# Uracil-DNA glycosylase and a nanobody: replacements, questions and answers

The target is uracil-DNA glycosylase from a Chlorobiota bacterium, possibly one domain of it.

Target sequence: MTGDNLNYCPKHKTCPLFQGEMLASKKAQEIYMRIYCTAGEKGRNRCKRFMLVKAGYSSPDDLMPNDERTLEQIIKEL

Starting design, a nanobody (both chains are numbered sequentially as shown): EVQLVESGGGVVQPGGSLRLSCVASRIDLEYTIVAWYRQTPGNQRDWLATIVADDYPEYADSVKGRFTVSRDNAKNTVYLQMNSLRPEDTALYYCRDHLYNYWGQGTLVTVSS

Computed backbone of the complex, before any changes:
């Protein structure tokens, strides 16, 4: 769906981070959403969760956007 | 333009303590993800600790129990308290902001007798 909300990650409806299911701190979730989930292509293209889904894998429910591993390392450890 | 400045590095004996500071301008550290890293010559930067909002800080296994990250919002400063320092903690220490992906210049910590 092109153009509906270009700032929102296209996977937002099913992403447990976006849906508030991964963090107890509401403020921390808002910060992650601002940096990654609602920051357009720039945000989502540096989100490890989104990068993994674009590569054809399911994102684990405990994988954070700022995971310090490379995408290749994450894939190896799935 | 965002600037991060680390300070507080120095020479300390094994078992000693240091507190590093990361002071920011043109970004409010309360509303971003701040992380500490260190680097030795010829190696990649190693992640150490992350602080975001009022969430519990996260630590790399190598420093858990010895290092503590904290934030003073009034001073726009993130601290790294380093206790029980070891010679392998000798490195250039950096802070990083995840919103704009800026790094500081680094502050050198040398643990040597």
């Amino acid at each position: 769906m092109t153009g509906d909300n270009l700032n929102y990650c296209p996977k937002h409806k099913t992403c447990p981070l976006f849906q508030g299911e991964m963090l107890a701190s509401k403020k921390a979730q808002e910060i992650y959403m601002r940096i990654y989930c609602t920051a357009g292509e720039k945000g989502r293209n540096r989100c490890k969760r989104f990068m993994l889904v674009k590569a054809g894998y399911s994102s684990p429910d405990d994988l954070m956007p700022n995971d310090e591993r490379t995408l290749e390392q994450i894939i190896k450890e799935l | 333009e965002v600037q991060l400045v680390e300070s507080g590095g120095g020479v300390v004996q094994p078992g000693g303590s240091l507190r590093l500071s990361c002071v920011a301008s043109r970004i409010d550290l309360e509303y971003t993800i701040v992380a500490w890293y260190r680097q030795t010559p010829g190696n990649q930067r190693d992640w150490l600790a992350t602080i975001v909002a009022d969430d519990y800080p996260e630590y790399a296994d190598s420093v858990k129990g010895r290092f503590t990250v904290s934030r003073d919002n009034a001073k726009n400063t993130v601290y790294l308290q380093m206790n029980s320092l070891r010679p392998e903690d000798t490195a250039l220490y950096y802070c990083r902001d995840h919103l704009y992906n800026y790094w500081g210049q680094g502050t050198l910590v040398t643990v040597s007798s």

Every structure and every binding outcome described here is computed, not measured; plausible as they may be, they remain predictions.

## Step 1: Tyr31 to Met and Thr32 to Ile

Predict the consequence of replacing Tyr31 with Met and Thr32 with Ile, both in CDR1 of the starting design, for target engagement.

Result: Probably much weaker engagement, so the starting design stays the current lead. Its Tyr31 packs against the target's Lys27 and makes a backbone hydrogen bond to Arg34, while Thr32 only grazes Ile31, Arg34 and Ile35. The variant has no reliable modelled pose, so its new contacts cannot be read. Losing the aromatic ring may contribute, but the pair cannot be separated.

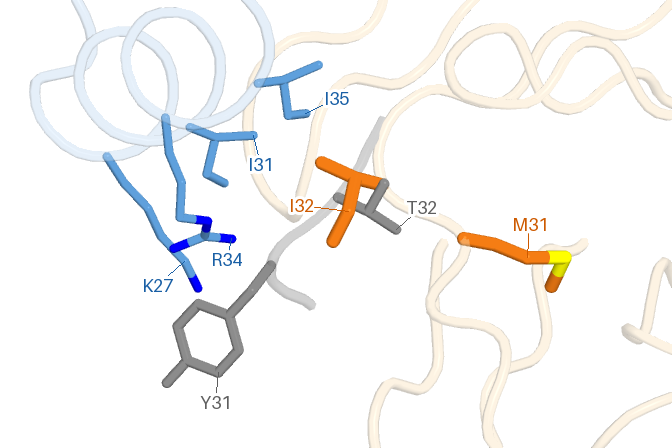
Close-up of Tyr31 to Met and Thr32 to Ile, with the old side chains gray, the new ones orange and the target's Lys27, Ile31, Arg34 and Ile35 blue. Dashes in these pictures mark polar contacts in a single prediction; the text goes by what most predictions agree on, which may be fewer bonds.

## Step 2: Thr32 to Phe and His98 to Gln

Is complex formation with the target favoured or disfavoured by Thr32 to Phe in CDR1 together with His98 to Gln in CDR3?

Result: Strongly disfavoured, by prediction, and neither replacement is kept. In the current lead, Thr32 makes only slight contact with the target, and His98 offers a backbone hydrogen bond to Arg46. No dependable placement emerges for the variant. Phe is much bulkier than Thr and might crowd this spot, though the contacts cannot confirm it.

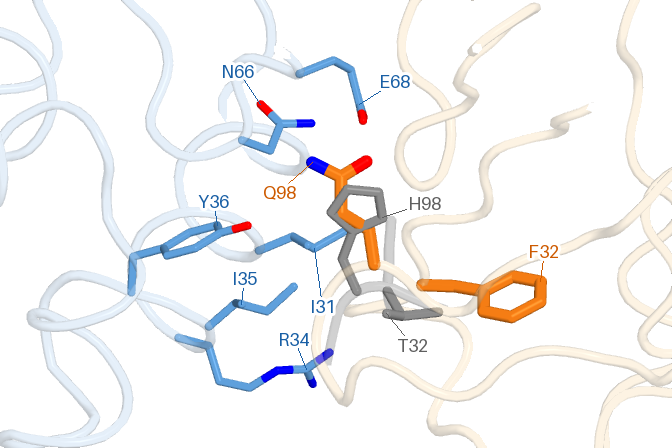
Close-up of Thr32 to Phe and His98 to Gln, the variant laid onto the earlier pose, with the target's Ile31, Arg34, Ile35, Tyr36, Asn66 and Glu68.

## Step 3: Ala53 to Trp and His98 to Trp

Where does the variant with Ala53 to Trp in CDR2 and His98 to Trp in CDR3 land relative to the current lead?

Result: Far below it, according to the model, and the lead is unchanged. The small Ala53 packs against the target's Lys27 and Ala28, and His98 holds Arg46 through its backbone. With two Trp residues the predicted complex is too uncertain to interpret. A large ring probably fits poorly where Ala53 sits, but His98 changes as well.

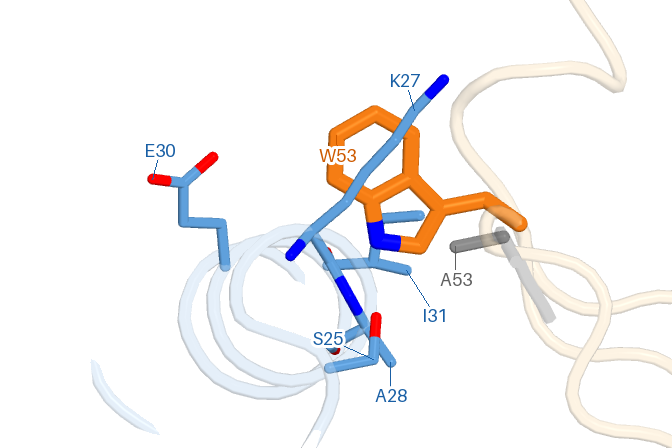
Close-up of Ala53 to Trp, the variant laid onto the earlier pose, with the target's Ser25, Lys27, Ala28, Glu30 and Ile31.

## Step 4: Glu30 to Asp and Asp54 to Val

Predict the consequence of Glu30 to Asp in CDR1 and Asp54 to Val in CDR2 for target engagement.

Result: Probably stronger engagement; both replacements are carried forward in a new current lead. Glu30 packs on and forms a salt bridge with the target's Lys27; Asp30 instead makes a backbone hydrogen bond to Arg34. Asp54 gives up a hydrogen bond to Ser25, and Val54 touches nothing steadily, but neighbouring Asp55 now bonds to Ser25. Tyr31 gains packing on Arg34, and Tyr56 on Tyr32. CDR3 loses the His98 bond to Arg46 and Leu99's packing on Ile35. With gains and losses mixed, the contacts do not settle the cause.

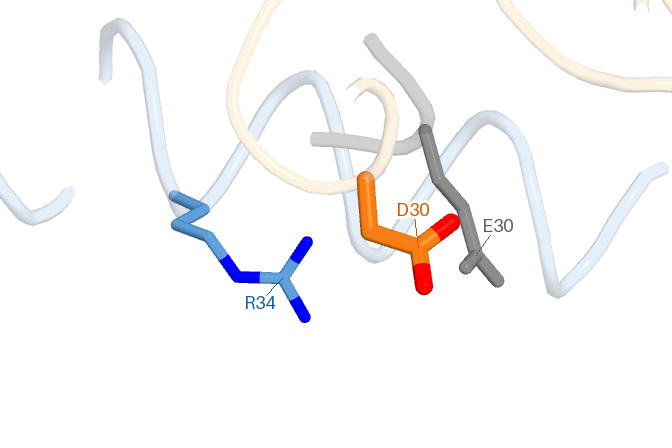
Close-up of Glu30 to Asp, the old binder laid onto the new pose, with the target's Arg34.

## Step 5: Tyr31 to Phe and Ile33 to Arg

Is complex formation favoured or disfavoured by Tyr31 to Phe and Ile33 to Arg, both in CDR1?

Result: Strongly disfavoured, as modelled, so both are dropped. Tyr31 packs on the target's Arg34, and Ile33 nestles against Ile31, Tyr32 and Ile35. The variant's pose is not trustworthy. The likelier problem is Arg33, which brings a positive charge to a largely greasy patch, although Phe31 is not tested alone.

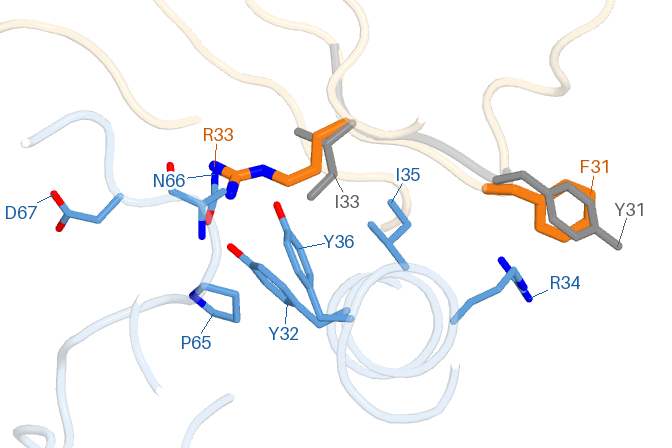
Close-up of Tyr31 to Phe and Ile33 to Arg, the variant laid onto the earlier pose, with the target's Tyr32, Arg34, Ile35, Tyr36, Pro65, Asn66 and Asp67.

## Step 6: Tyr31 to His and Tyr56 to Ser

Where does the variant with Tyr31 to His in CDR1 and Tyr56 to Ser in CDR2 land relative to the current lead?

Result: Far below it, by prediction; the lead stands. His31 still packs on the target's Arg34, as Tyr31 does. Tyr56, however, packs on Leu23, Ala28 and Tyr32, and Ser56 has no lasting contact. Asp30 trades its backbone hydrogen bond to Arg34 for packing on Lys27. Ser is probably too small to replace the lost aromatic surface.

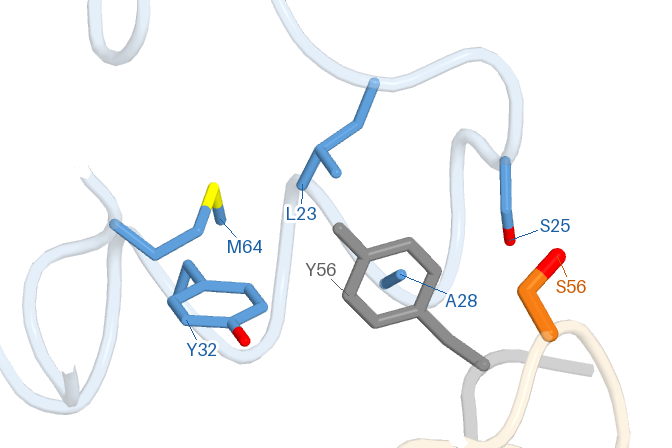
Close-up of Tyr56 to Ser, with the target's Leu23, Ser25, Ala28, Tyr32 and Met64.

## Step 7: Ala53 to Glu

Predict the consequence of Ala53 to Glu, a single replacement in CDR2, for target engagement.

Result: Probably much weaker engagement, and Ala53 is retained. It packs on the target's Lys27 and Ala28; with Glu there, no convincing pose is found. Since a negative charge might be expected to suit Lys27, the added size is a reasonable suspect.

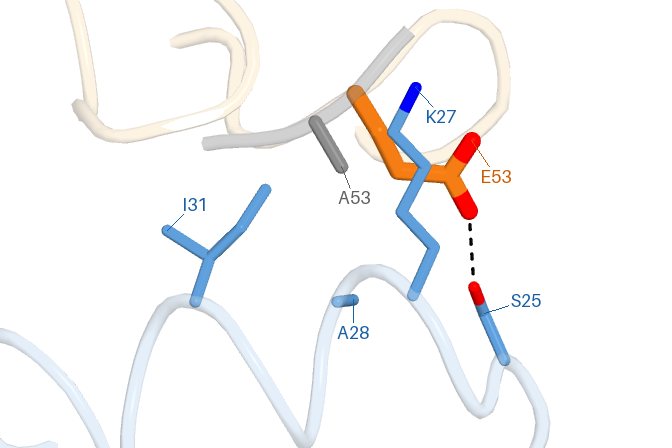
Close-up of Ala53 to Glu, with the target's Ser25, Lys27, Ala28 and Ile31.

## Step 8: Ala35 to Asn and Tyr56 to Phe

Is complex formation favoured or disfavoured by Ala35 to Asn in CDR1 with Tyr56 to Phe in CDR2?

Result: Strongly disfavoured, the model suggests, and neither is adopted. Ala35 only brushes the target's Glu68, while Tyr56 packs on Leu23, Ala28 and Tyr32. The variant's placement is unclear. Phe keeps the ring and loses only the hydroxyl, whereas Asn is larger and more polar than Ala; which one does the harm remains open.

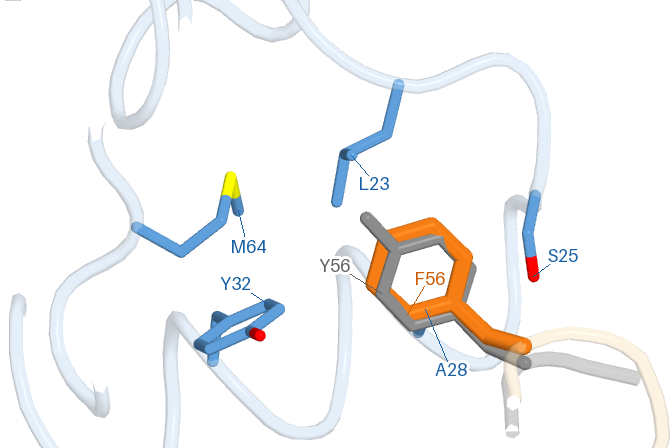
Close-up of Tyr56 to Phe, with the target's Leu23, Ser25, Ala28, Tyr32 and Met64.

## Step 9: Thr32 to Asn

Where does the variant with the single CDR1 replacement Thr32 to Asn land relative to the current lead?

Result: Above it, by prediction, so Asn32 joins the new lead. Its own contacts are unchanged: like Thr32, it lightly touches the target's Ile31 and Ile35. Elsewhere, Leu99 regains packing on Ile35 and Asp30 loses its backbone hydrogen bond to Arg34. These shifts do not clearly explain the gain.

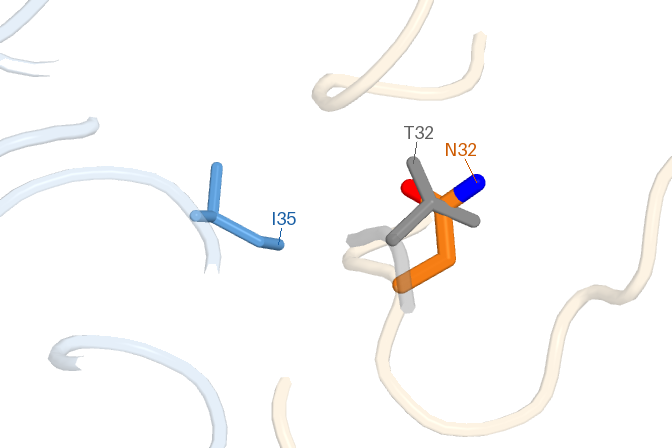
Close-up of Thr32 to Asn, with the target's Ile35.

## Step 10: Ile33 to Trp and Val52 to Ile

Predict the consequence of Ile33 to Trp in CDR1 and Val52 to Ile in CDR2 for target engagement.

Result: Probably weaker engagement, so the lead is kept. Trp33 retains Ile33's packing on the target's Ile31, Tyr32 and Ile35 and adds Asn66. Ile52, like Val52, packs on Ala28 and Tyr32. Asp30, Asp55 and Leu99 also gain contacts, yet framework residues Tyr37 and Trp47 lose theirs with Glu68. The extra bulk may cost more at the framework than it earns locally.

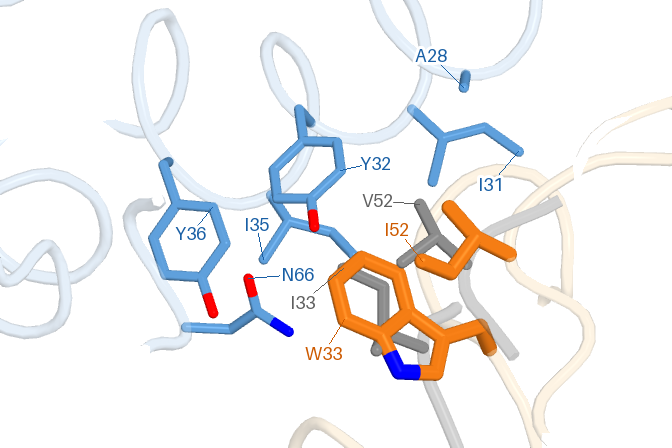
Close-up of Ile33 to Trp and Val52 to Ile, with the target's Ala28, Ile31, Tyr32, Ile35, Tyr36 and Asn66.

## Step 11: Thr50 to Ile and His98 to Asp

Is complex formation favoured or disfavoured by Thr50 to Ile in CDR2 and His98 to Asp in CDR3?

Result: Strongly disfavoured, as computed, and both are discarded. Thr50 lies lightly against the target's Asn66 and Glu68. In this lead His98 hydrogen-bonds to Tyr36 and Glu68 and packs on Asn66. The variant yields no firm pose. Asp98 would put a negative charge near the negative Glu68, a plausible but unisolated fault.

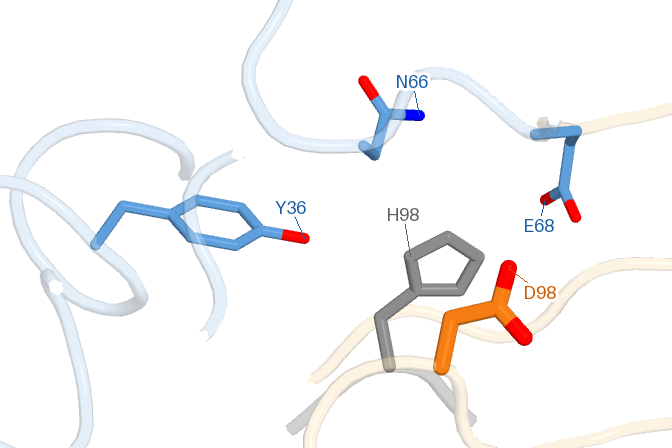
Close-up of His98 to Asp, the variant laid onto the earlier pose, with the target's Tyr36, Asn66 and Glu68.

## Step 12: Asp30 to Leu and Tyr56 to Val

Where does the variant with Asp30 to Leu in CDR1 and Tyr56 to Val in CDR2 land relative to the current lead?

Result: Far below it, in the model's estimate, and the lead is untouched. Asp30 sits lightly beside the target's Lys27, and Tyr56 packs on Leu23, Ala28 and Tyr32. The variant cannot be placed with confidence. The pair removes both a negative charge near Lys27 and an aromatic ring, and either loss could matter.

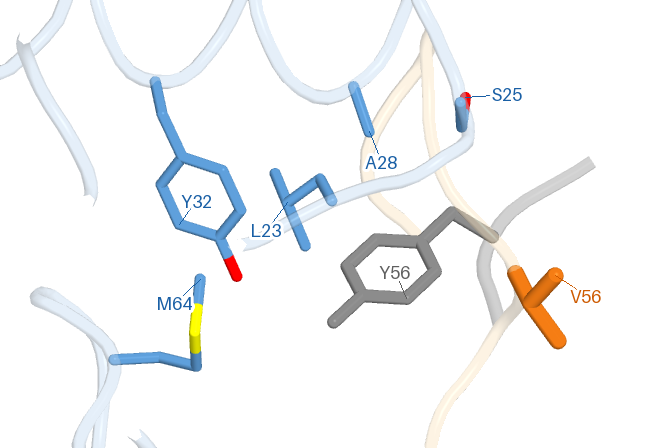
Close-up of Tyr56 to Val, the variant laid onto the earlier pose, with the target's Leu23, Ser25, Ala28, Tyr32 and Met64.

## Step 13: Glu58 to Asn and His98 to Phe

Predict the consequence of Glu58 to Asn in CDR2 and His98 to Phe in CDR3 for target engagement.

Result: Probably stronger engagement; both replacements enter the new lead. Glu58 loses its hydrogen bond to the target's Asn66, and Asn58 makes no steady contact. Phe98 keeps the packing on Asn66 and exchanges His98's bonds to Tyr36 and Glu68 for a backbone one to Arg46. Tyr31 regains a backbone hydrogen bond to Arg34 and Val52 packs on Ile31, while binder Arg96 loses its salt bridge with Glu68. The contacts do not show which replacement helps.

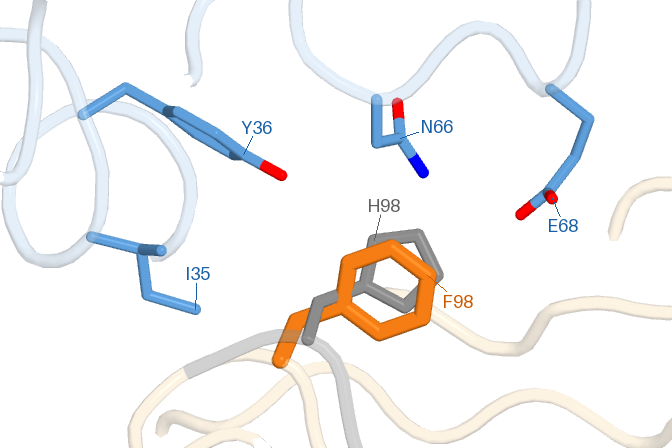
Close-up of His98 to Phe, with the target's Ile35, Tyr36, Asn66 and Glu68.

## Step 14: Asn32 to Trp and Leu99 to Asp

Is complex formation favoured or disfavoured by Asn32 to Trp in CDR1 and Leu99 to Asp in CDR3?

Result: Strongly disfavoured, by prediction, and neither is kept. Asp99 still packs on the target's Ile35 and holds Arg46 through its backbone, as Leu99 does, while Trp32 only skims Ile35. Nearby, Asp30 loses its salt bridge with Lys27, and Tyr31 loses its contacts with Lys27 and its bond to Arg34. A charged Asp against greasy Ile35 is probably unfavourable, but Trp32 may share the blame.

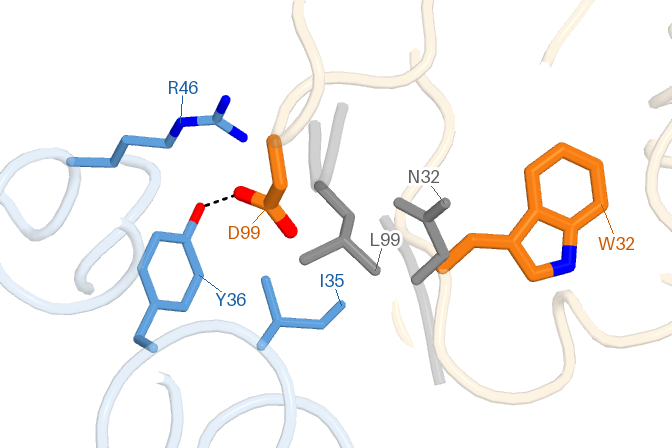
Close-up of Asn32 to Trp and Leu99 to Asp, the old binder laid onto the new pose, with the target's Ile35, Tyr36 and Arg46.

## Step 15: Tyr31 to Asp and Asn32 to Ser

Where does the variant with Tyr31 to Asp and Asn32 to Ser, both in CDR1, land relative to the current lead?

Result: Far below it, the model predicts, so the lead remains. Asp31 keeps the backbone hydrogen bond to the target's Arg34 and adds salt bridges with Lys27 and Arg34. Ser32 touches Ile31 and Ile35 as lightly as Asn32 does. Tyr56 loses its packing on Tyr32, but that alone hardly accounts for so large a drop; the contacts leave it unexplained.

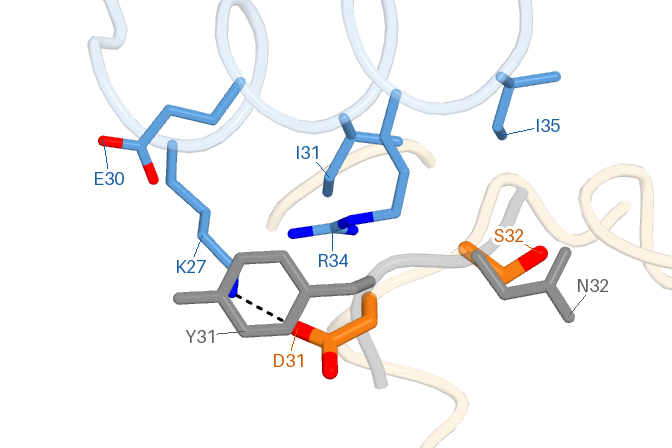
Close-up of Tyr31 to Asp and Asn32 to Ser, with the target's Lys27, Glu30, Ile31, Arg34 and Ile35.

## Step 16: Tyr31 to Asn

Predict the consequence of the single CDR1 replacement Tyr31 to Asn for target engagement.

Result: Probably no real change in engagement, and Tyr31 stays in the lead. Asn31 swaps packing on the target's Lys27 for a hydrogen bond to it, and keeps both the packing on Arg34 and the backbone hydrogen bond there. A polar contact seems to make up for the lost ring.

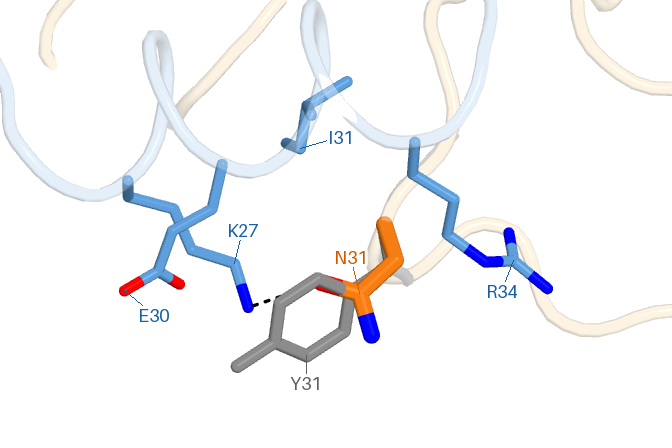
Close-up of Tyr31 to Asn, with the target's Lys27, Glu30, Ile31 and Arg34.

## Step 17: Asp28 to Ser and Asn101 to Asp

Is complex formation favoured or disfavoured by Asp28 to Ser in CDR1 and Asn101 to Asp in CDR3?

Result: Favoured, by prediction, and both replacements are carried forward. Neither position has a steady contact with the target before or after, so the interface offers no explanation, and the two effects cannot be separated.

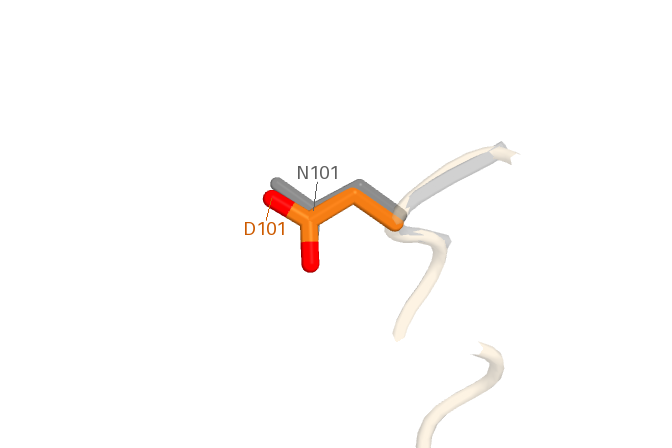
Close-up of Asn101 to Asp, with no target residue close enough to be drawn.

## The final design

The lead from step 17 is the overall best, predicted to be far better than the starting design. It carries Asp28 to Ser, Glu30 to Asp, Thr32 to Asn, Asp54 to Val, Glu58 to Asn, His98 to Phe and Asn101 to Asp.

Final sequence: EVQLVESGGGVVQPGGSLRLSCVASRISLDYNIVAWYRQTPGNQRDWLATIVAVDYPNYADSVKGRFTVSRDNAKNTVYLQMNSLRPEDTALYYCRDFLYDYWGQGTLVTVSS

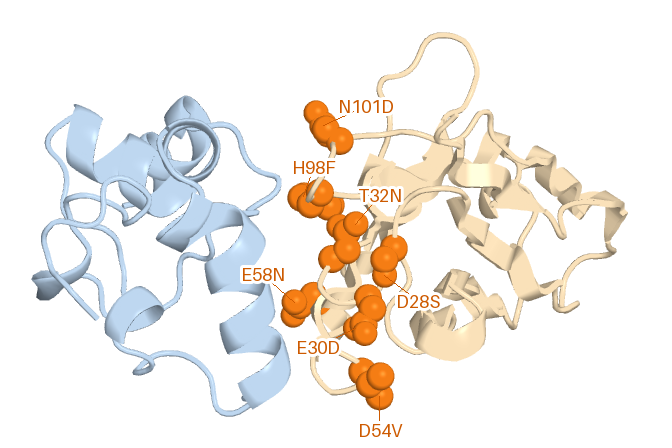
The whole final complex, target pale blue and binder pale orange, with the side chains that differ from the start as orange spheres.

## What does this target want from a binder?

The predictions favor a greasy centre with polar contacts around it. Binder Ile33 and Val52 pack on the target's Ala28, Ile31, Tyr32 and Ile35, and Leu99 adds to the contact with Ile35. Medium-sized, uncharged side chains appear to suit these places: Arg33, Trp33 and Asp99 all appear in weaker variants, though each has a partner replacement.

Position 53 calls for something small. Glu fails there alone and Trp fails in a pair, so bulk beside Lys27 and Ala28 is best avoided. At position 56, Tyr covers Leu23, Ala28 and Tyr32; Ser, Phe and Val all accompany large predicted losses, always with another replacement.

Near Lys27 and Arg34, an acidic residue at position 30 looks suitable, but more negative charge is not automatically better, as the Asp31 pair shows. Position 31 accepts Tyr or Asn about equally. At position 32, Asn is the one replacement tested alone, and it helps; Ile, Phe, Trp and Ser appear only in losing pairs.

At position 98, Phe belongs to an improved pair, while Gln, Trp and Asp belong to poor ones, so the preference for Phe is tentative. Asp55 bonds to Ser25, and framework Tyr37 and Trp47 meet Glu68; these three are never replaced, but keeping them is a sensible default. Finally, the gain at step 17 is a reminder that contacts alone do not explain every predicted improvement.